Side-chain changes in a minibinder against a DUF86 domain-containing protein

The starting design is a helical minibinder of 65 residues, modelled with its first two helices lying against a largely helical patch of a DUF86 domain-containing protein from a Chloroflexota bacterium. Every structure and outcome below comes from prediction, and none from a binding experiment.

Target: MTRKRVYTDYLQDIAHYAEKAEQFVAGLDFEHFAANEEKTLAVTHALQIIGEAASHLPASLKQRYPDVSWVDIVGMRNLIVHGYYLVDLEVVWKTVQIDLPPLREVVAKMQRDLEQSDTDA

Starting design: SEAVEEGLRKARSSWRWLVRSLRRRVKEDPEEVERLVRRFYRALGLDPDDPEVRRDLERFLEEAR

Co-folded model of the target and the binder:
């Protein structure tokens, strides 16, 4: 049995926290972002949650959306959790600005595709 | 072993992030970069002195240069 509803929660978490991360940096340049520890911690935490949720998606599902580098997203979480002293805030900033918008588009498509499958059942 | 293979998969999944984060630092202080990467491998449950793990870590450090 495919557990599509379980995957819906993980996709919602990715979508939600990607949107939050973008909101947290909205209107800031990098200098102001990096100087605001509340913002940098919040964004880093959001990225960790995104990677954790992505790690719970089955490989068969991820293979259907190859435009996203799922390995990199999960690896991001592993670095944040296990190698925090290696995390570069400029890389965090660029991830939010460059990588999260296309991820949100793919996740939105994944959510629509799963909803269509539920409707067809 | 299966535990080592899993740790190596996690380490490899982070290589892109590590390279991006370490690009400037590897030129300034390659010994410090190696020390920090070894620390990261240990946090993943890998022994950086194990031949299989060391081979993987050395390949990463060559790529990072």
């Amino acid at each position: 049995m495919t557990r599509k509803r379980v995957y819906t929660d993980y996709l919602q978490d990715i979508a939600h926290y990607a949107e939050k991360a973008e909101q947290f940096v909205a209107g800031l340049d990098f200098e102001h972002f990096a100087a605001n520890e509340e913002k940098t911690l919040a964004v880093t935490h959001a990225l960790q949650i995104i990677g954790e949720a992505a790690s719970h998606l089955p490989a068969s599902l991820k293979q259907r959306y190859p435009d996203v580098s799922w390995v990199d997203i999960v690896g991001m979480r592993n670095l944040i959790v296990h190698g925090y002293y290696l995390v570069d805030l400029e890389v965090v900033w660029k991830t939010v600005q460059i990588d999260l918008p296309p991820l949100r588009e793919v996740v939105a498509k994944m959510q629509r595709d799963l909803e269509q499958s539920d409707t067809d059942a | 072993s299966e535990a080592v293979e899993e740790g190596l998969r996690k380490a490899r999944s982070s290589w892109r992030w590590l390279v991006r984060s370490l690009r400037r630092r590897v030129k300034e202080d390659p010994e410090e970069v190696e020390r920090l990467v070894r620390r990261f491998y240990r946090a993943l449950g890998l022994d950086p002195d194990d031949p299989e793990v060391r081979r993987d870590l050395e390949r990463f450090l060559e790529e990072a240069r």

The binder's first helix runs across target D72, G75, M76, L79, L86, V91 and T95. Its second helix covers the target stretch from H82 to L86, with binder F40 in the middle. Each new design is compared with the best so far, called the parent, and all changes are made in the binder.

The first design carries S14->A and R16->K. S14 lies on target G75 and hydrogen-bonds to its backbone, while R16 forms a salt bridge with target D72. Computed binding goes up, and this becomes the parent. K16 keeps the salt bridge, A14 only grazes target G75 and L79, and binder K10 and S13 now reach target N78. Alanine's preference for helices may help, though the two changes cannot be separated.

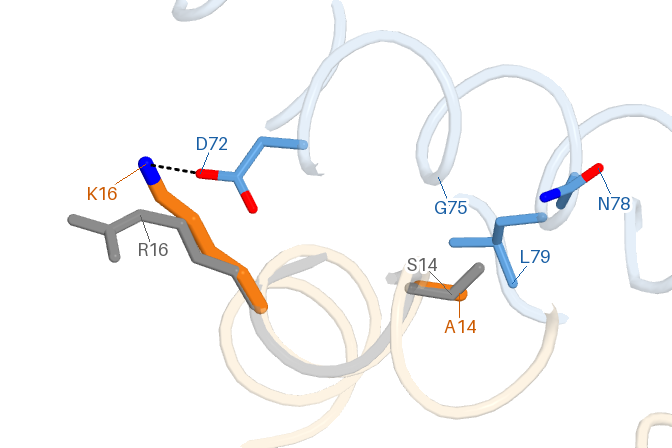
S14->A and R16->K near target D72, G75, N78 and L79, with old side chains gray, new ones orange and target residues blue. Only one of the repeated predictions is pictured each time, with dashes for its possible hydrogen bonds; a bond that most other predictions lack is treated as absent in the text.

Next come K16->N and W17->V. K16 pairs with target D72, and W17 hydrogen-bonds to that residue's backbone while covering target G75, M76 and V91. Computed binding goes up again, and both changes are kept. N16 hydrogen-bonds to D72, V17 rests on M76 and L79, and binder A14 settles onto G75. Binder R25 also finds the backbone of target Y85. Shorter side chains may let the helix sit more snugly.

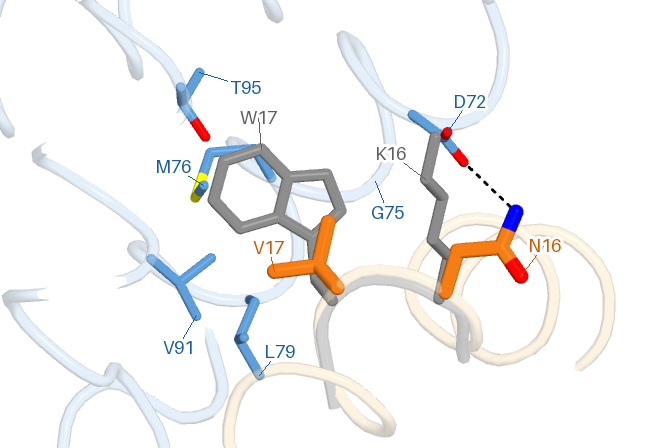
W17->V and K16->N with target D72, G75, M76, L79, V91 and T95.

K10->E is then paired with R39->Y. K10 lies against target N78, near the like charge of target R77, and R39 rests on target Y85. Computed binding goes down sharply. Y39 still meets Y85, but E10 hardly reaches N78. An acid might seem a better neighbour for R77, yet no salt bridge appears, and the loss could come from either change.

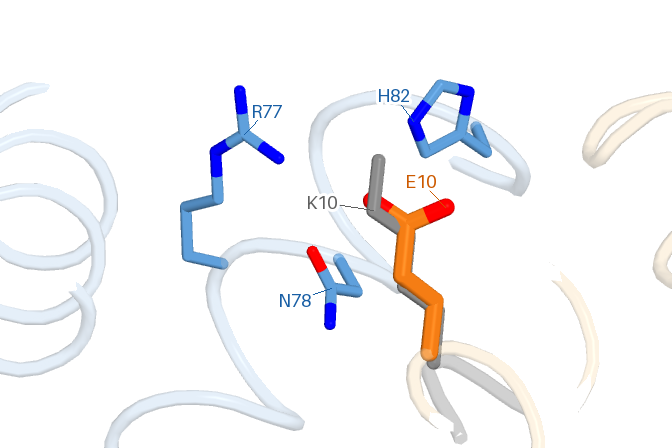
K10->E with target R77, N78 and H82.

Another design combines K10->H, R20->W, L36->M and R39->M. K10 touches target N78, R20 touches target V91, L36 covers target Y85 and L86, and R39 also meets Y85. The result is a large drop in computed binding. Both methionines hold the old contacts, M36 adds a backbone hydrogen bond to Y85, and binder R23 gains a salt bridge with target E90. However, H10 and W20 only brush the target, and binder N16 packs less against D72. The gains apparently fail to repay the looser first helix.

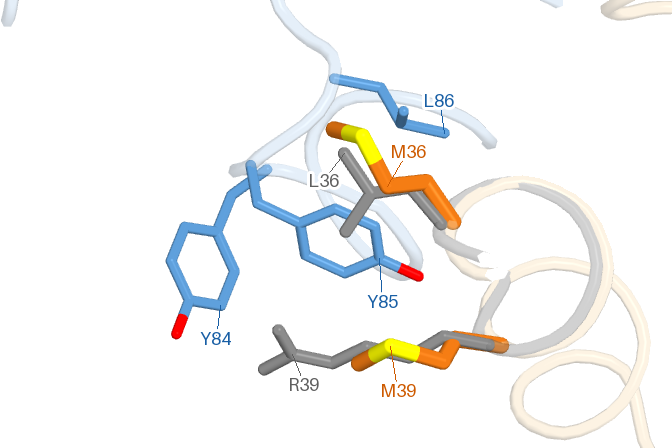
L36->M and R39->M with target Y84, Y85 and L86.

K10->R, L18->M, S21->E and L36->R are made together. K10 sits on target N78, L18 on L79 and L86, and L36 on Y85 and L86, while S21 skims target L79, L86, D88 and V91. Computed binding goes far down, and the binder can no longer be placed reliably. New charges beside the target's leucines, with E21 also near acidic D88, are a plausible cause.

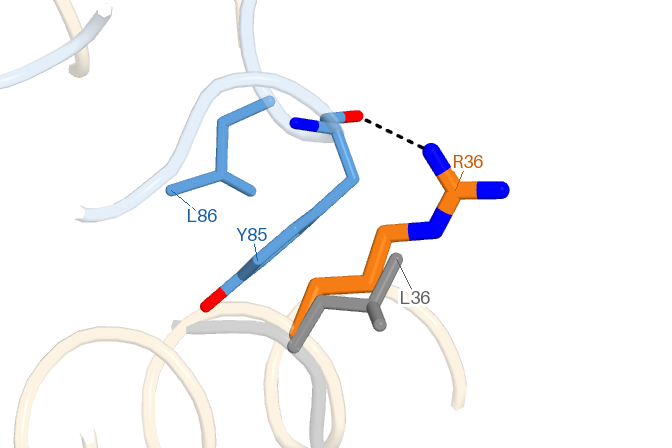
L36->R with target Y85 and L86.

V17->W restores the tryptophan, accompanied by R20->L. In the parent, V17 touches target M76 and L79, and R20 touches target V91. Computed binding goes down. W17 spreads over target L47, M76, L79, V91 and V92, and L20 stays on V91, so the contacts alone do not explain the decline. A broader hydrophobic footprint is no guarantee of improvement.

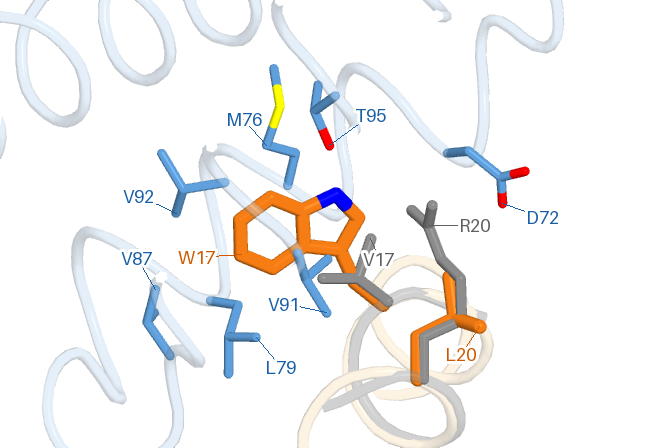
V17->W and R20->L with target D72, M76, L79, V87, V91, V92 and T95.

The following design has R9->E, S13->T, A43->S and E63->L. S13 hydrogen-bonds to target N78 and A43 rests on target H82, whereas R9 and E63 have no lasting contact with the target. Computed binding goes up, and all four changes pass into the new parent. T13 lies against target V71 and V74, and S43 adds a hydrogen bond to the backbone of H82. Binder K10 gains a backbone hydrogen bond with N78, V17 shifts from L79 toward D72, N16 packs less against D72, and R25 loses its bond to Y85. Threonine's extra methyl and serine's hydroxyl suit their surroundings, but E9 and L63, though still out of contact, could contribute indirectly.

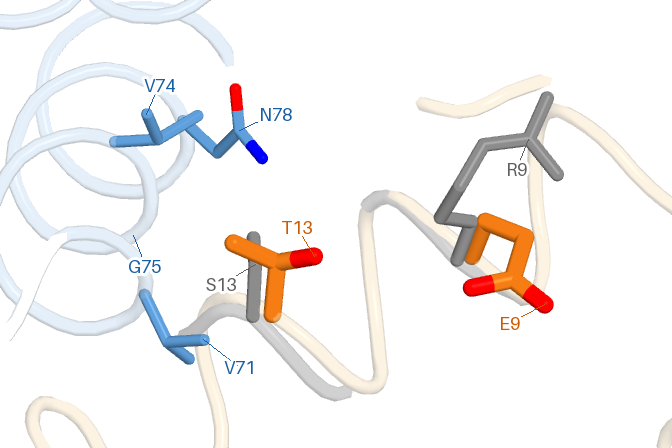
S13->T and R9->E, shown with target V71, V74, G75 and N78.

S21->D is tried with R39->W. S21 lightly touches target L79, L86, D88 and V91, and R39 now hydrogen-bonds to target Y84 as well as resting on Y85. Computed binding goes down steeply, with no dependable model of the complex. Aspartate may be unwelcome among hydrophobic residues and beside D88, and tryptophan is unlikely to reproduce arginine's bond.

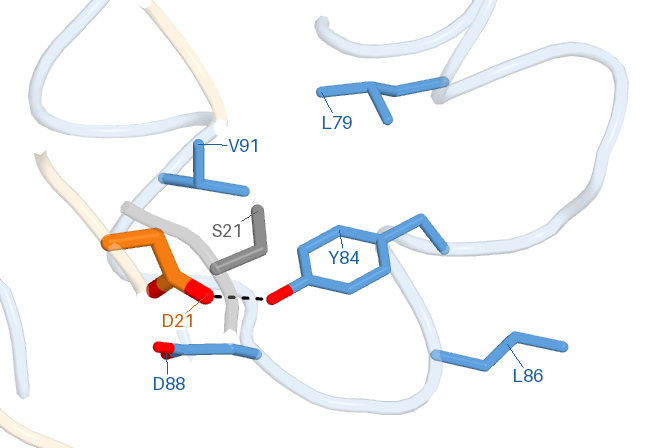
S21->D with target L79, Y84, L86, D88 and V91.

T13->S and L36->E alter the residues that lie, respectively, on target V71 and V74 and on target Y85 and L86. Computed binding stays about level, and the parent is retained. S13 returns to its hydrogen bond with target N78, while binder K10 loses its own. E36 still lies on Y85 and L86, perhaps through the nonpolar stem of its side chain. Both changes seem tolerable, unless their effects cancel.

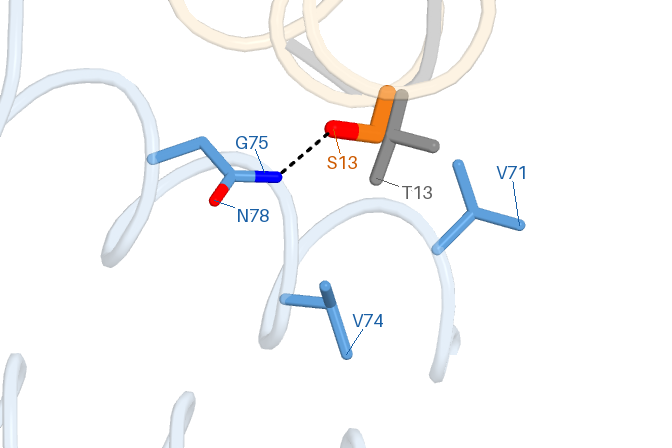
T13->S with target V71, V74, G75 and N78.

T13->S appears again, now with S43->I. T13 contacts the target's V71 and V74, and S43 bonds to the backbone of target H82. Here computed binding goes down a long way. S13 behaves as before, while I43 touches H82 but has no hydroxyl to offer. Since the previous design accommodated S13, suspicion falls on the bulkier, nonpolar residue at 43.

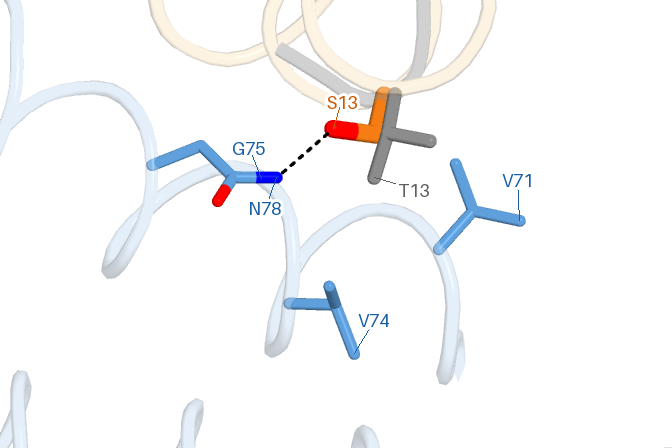
T13->S, the change on the first helix, beside target V71, V74, G75 and N78.

A14->V and R39->K affect the alanine on target G75 and the arginine on target Y84 and Y85. Despite their conservative look, computed binding goes down heavily. V14 touches target G75, N78 and L79, and binder T13 leaves V71 and V74 for N78, suggesting that the added bulk displaces the helix. K39 keeps the charge and the Y85 contact but loses the bond to Y84.

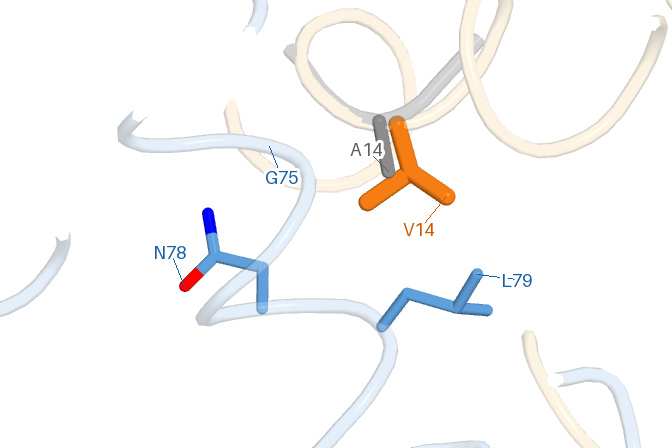
A14->V with target G75, N78 and L79.

V17->A and L18->Y change neighbours in the first helix, where V17 meets target D72 and M76, and L18 meets target L79 and L86. Computed binding goes down greatly, and the binder's position becomes uncertain. Alanine may leave a gap, while tyrosine may be too large for the leucine's place.

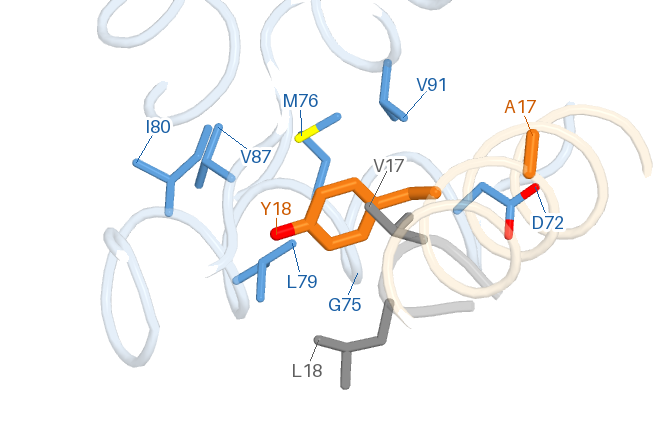
L18->Y and V17->A laid onto the parent's pose, with target D72, G75, M76, L79, I80, V87 and V91.

R25->T is combined with L44->H. R25 only brushes target Y85 and L86, and L44 rests on target H82. A large fall in computed binding follows. T25 has no steady partner, while H44 keeps H82 and hydrogen-bonds to target N78. Binder K10 loses its packing on N78 and T13 leaves V71, so the new bond may come at the first helix's expense.

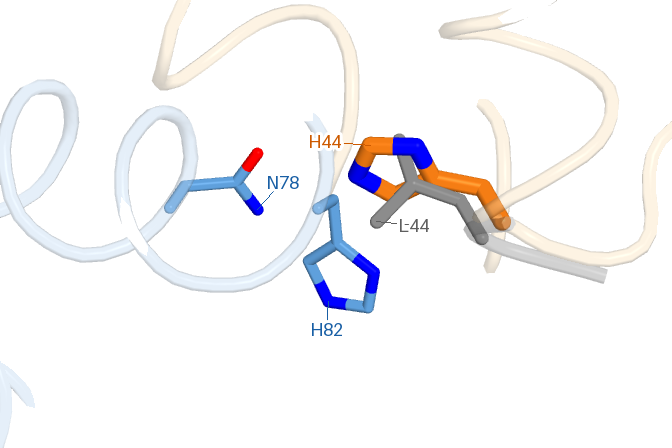
L44->H with target N78 and H82.

V17->A recurs alongside F40->R. V17 lies on target D72 and M76, while F40 nestles among target L79, H82, G83 and L86 and makes a backbone hydrogen bond with Y85. Computed binding goes far down, leaving no trustworthy placement. Burying a charge where the phenyl ring sat is probably costly, although A17 may share the blame.

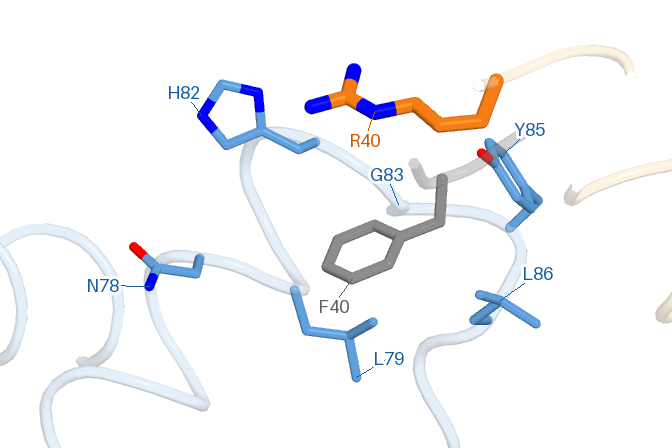
F40->R laid onto the parent's pose, with target N78, L79, H82, G83, Y85 and L86.

A broader design carries K10->R, R39->N, F40->V and S43->F. K10 engages target N78, R39 engages Y84 and Y85, F40 spans the patch from L79 to L86, and S43 bonds to H82. Computed binding goes down sharply, and the arrangement of the two chains is unresolved. Valine probably underfills the ring's space while phenylalanine crowds H82, but no single change can be held responsible.

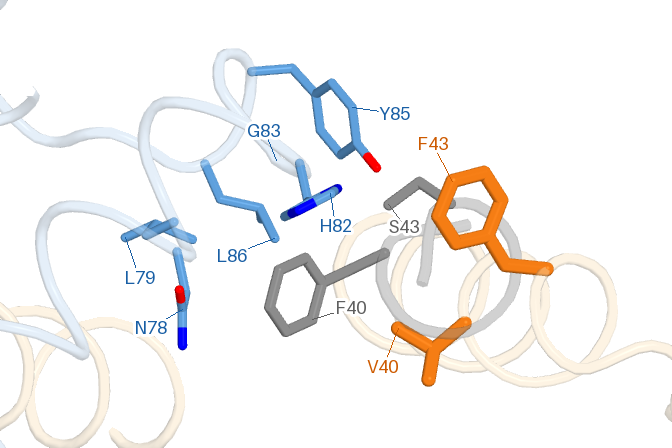
F40->V and S43->F laid onto the parent's pose, with target N78, L79, H82, G83, Y85 and L86.

A14->S and S43->I replace the small residues facing target G75 and H82. Again computed binding goes down by a wide margin, without a reliable complex. The result fits the earlier suspicion of I43, although the return to serine at 14 may also matter.

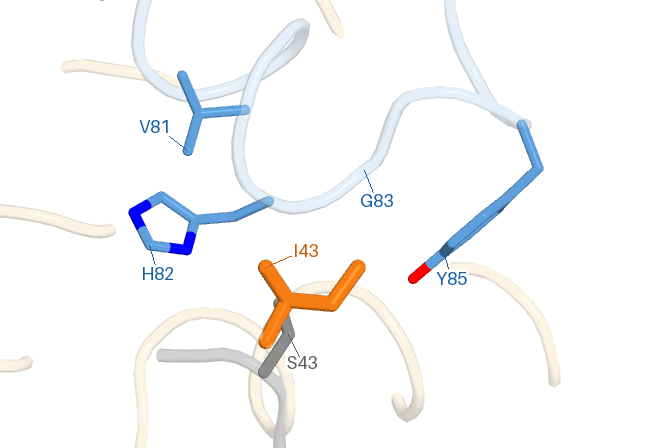
S43->I laid onto the parent's pose, with target V81, H82, G83 and Y85.

A14->V, N16->Q, L22->I and L36->Y come as a set. A14 sits on target G75, N16 bonds to D72, L22 touches L86, and L36 covers Y85 and L86. Computed binding goes down severely, and no convincing orientation emerges. Three of the side chains grow, so crowding is a reasonable guess, particularly given the earlier shift seen with V14.

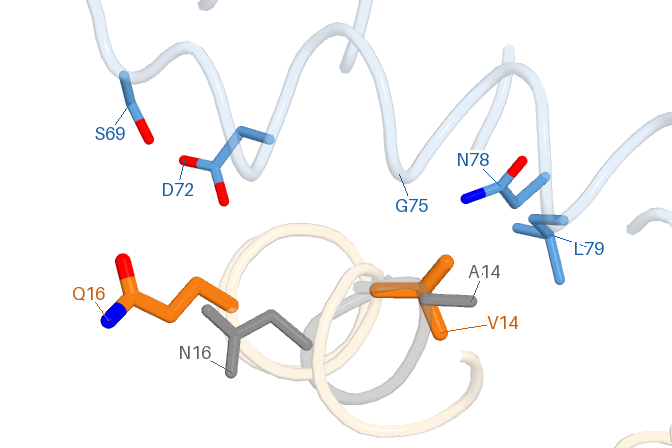
A14->V and N16->Q with target S69, D72, G75, N78 and L79.

S21->A and L44->M alter a serine that skims target L79, L86, D88 and V91 and a leucine on target H82. Computed binding goes down markedly. A21 remains in faint contact and M44 stays on H82. Binder R20 gains a salt bridge with target D72 and V17 regains L79, while K10 loses its packing on N78. These modest shifts do not readily account for so large a loss.

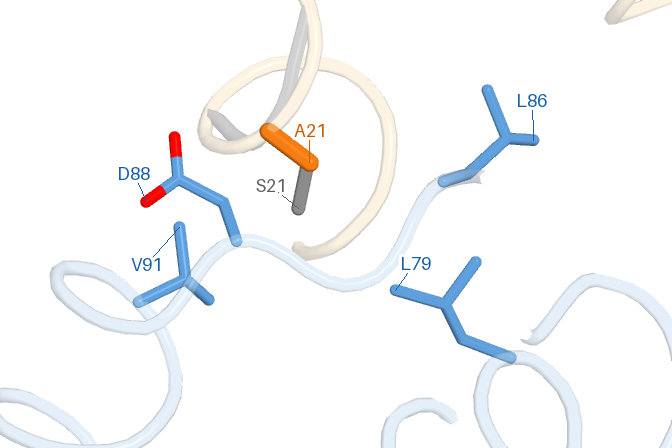
S21->A with target L79, L86, D88 and V91.

N16->S is paired with L18->D. N16 hydrogen-bonds to target D72, and L18 lies against target L79 and L86. Computed binding goes down drastically, and the binder has no well-defined seat. Aspartate would put a charge against two leucines, the likelier problem, and serine may be too short to reach D72.

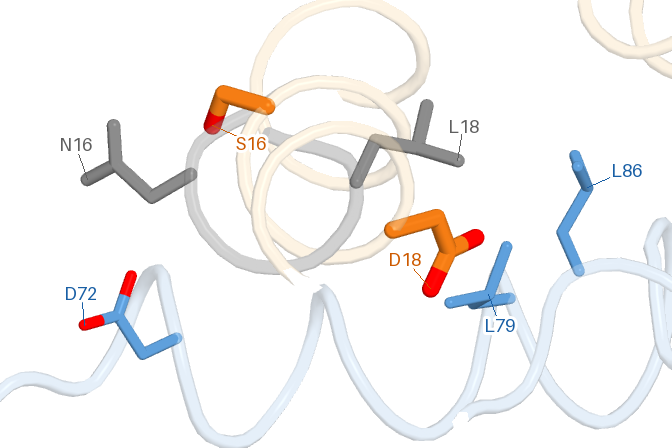
L18->D and N16->S laid onto the parent's pose, with target D72, L79 and L86.

The best design overall is the one that introduced T13 and S43. It differs from the start by R9->E, S13->T, S14->A, R16->N, W17->V, A43->S and E63->L. Its computed binding is far above that of the starting design, and its interface is predicted with confidence.

Final design: SEAVEEGLEKARTAWNVLVRSLRRRVKEDPEEVERLVRRFYRSLGLDPDDPEVRRDLERFLELAR

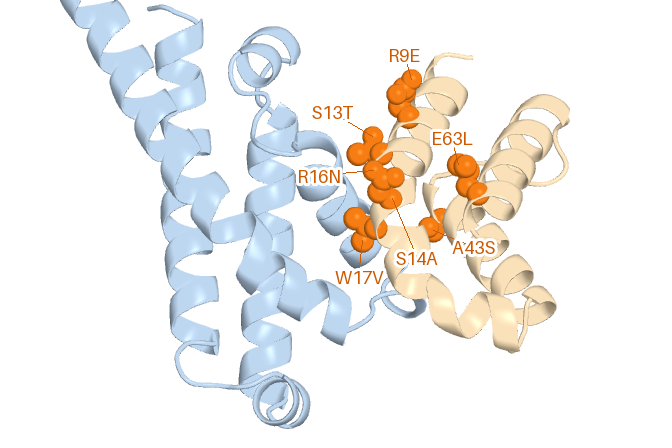
The whole final complex, with the target pale blue, the binder pale orange and side chains that differ from the start as orange spheres.

Because changes always came in groups, the preferences at individual positions remain inferences. The predictions favor a hydrophobic centre in which binder L18 and F40 cover target L79 and L86, flanked by L22 and L36, although position 36 also accommodates glutamate. Along the first helix they favor compact side chains: threonine or serine at 13, alanine at 14 over target G75, a hydrogen-bonding residue such as asparagine at 16 for target D72, and valine at 17 against target M76. They also favor keeping binder K10 on target N78, R20 on target V91 and the lightly engaged S21.

On the second helix, the predictions favor arginine at 39 for target Y84 and Y85, and serine at 43 with leucine at 44 for target H82. They disfavor designs with charge at 18 or 40, an acid at 21, or added bulk at 14 or 43. Extra hydrogen bonds, salt bridges and hydrophobic surface are not enough in themselves, and appear least useful when they come with a looser fit of the first helix.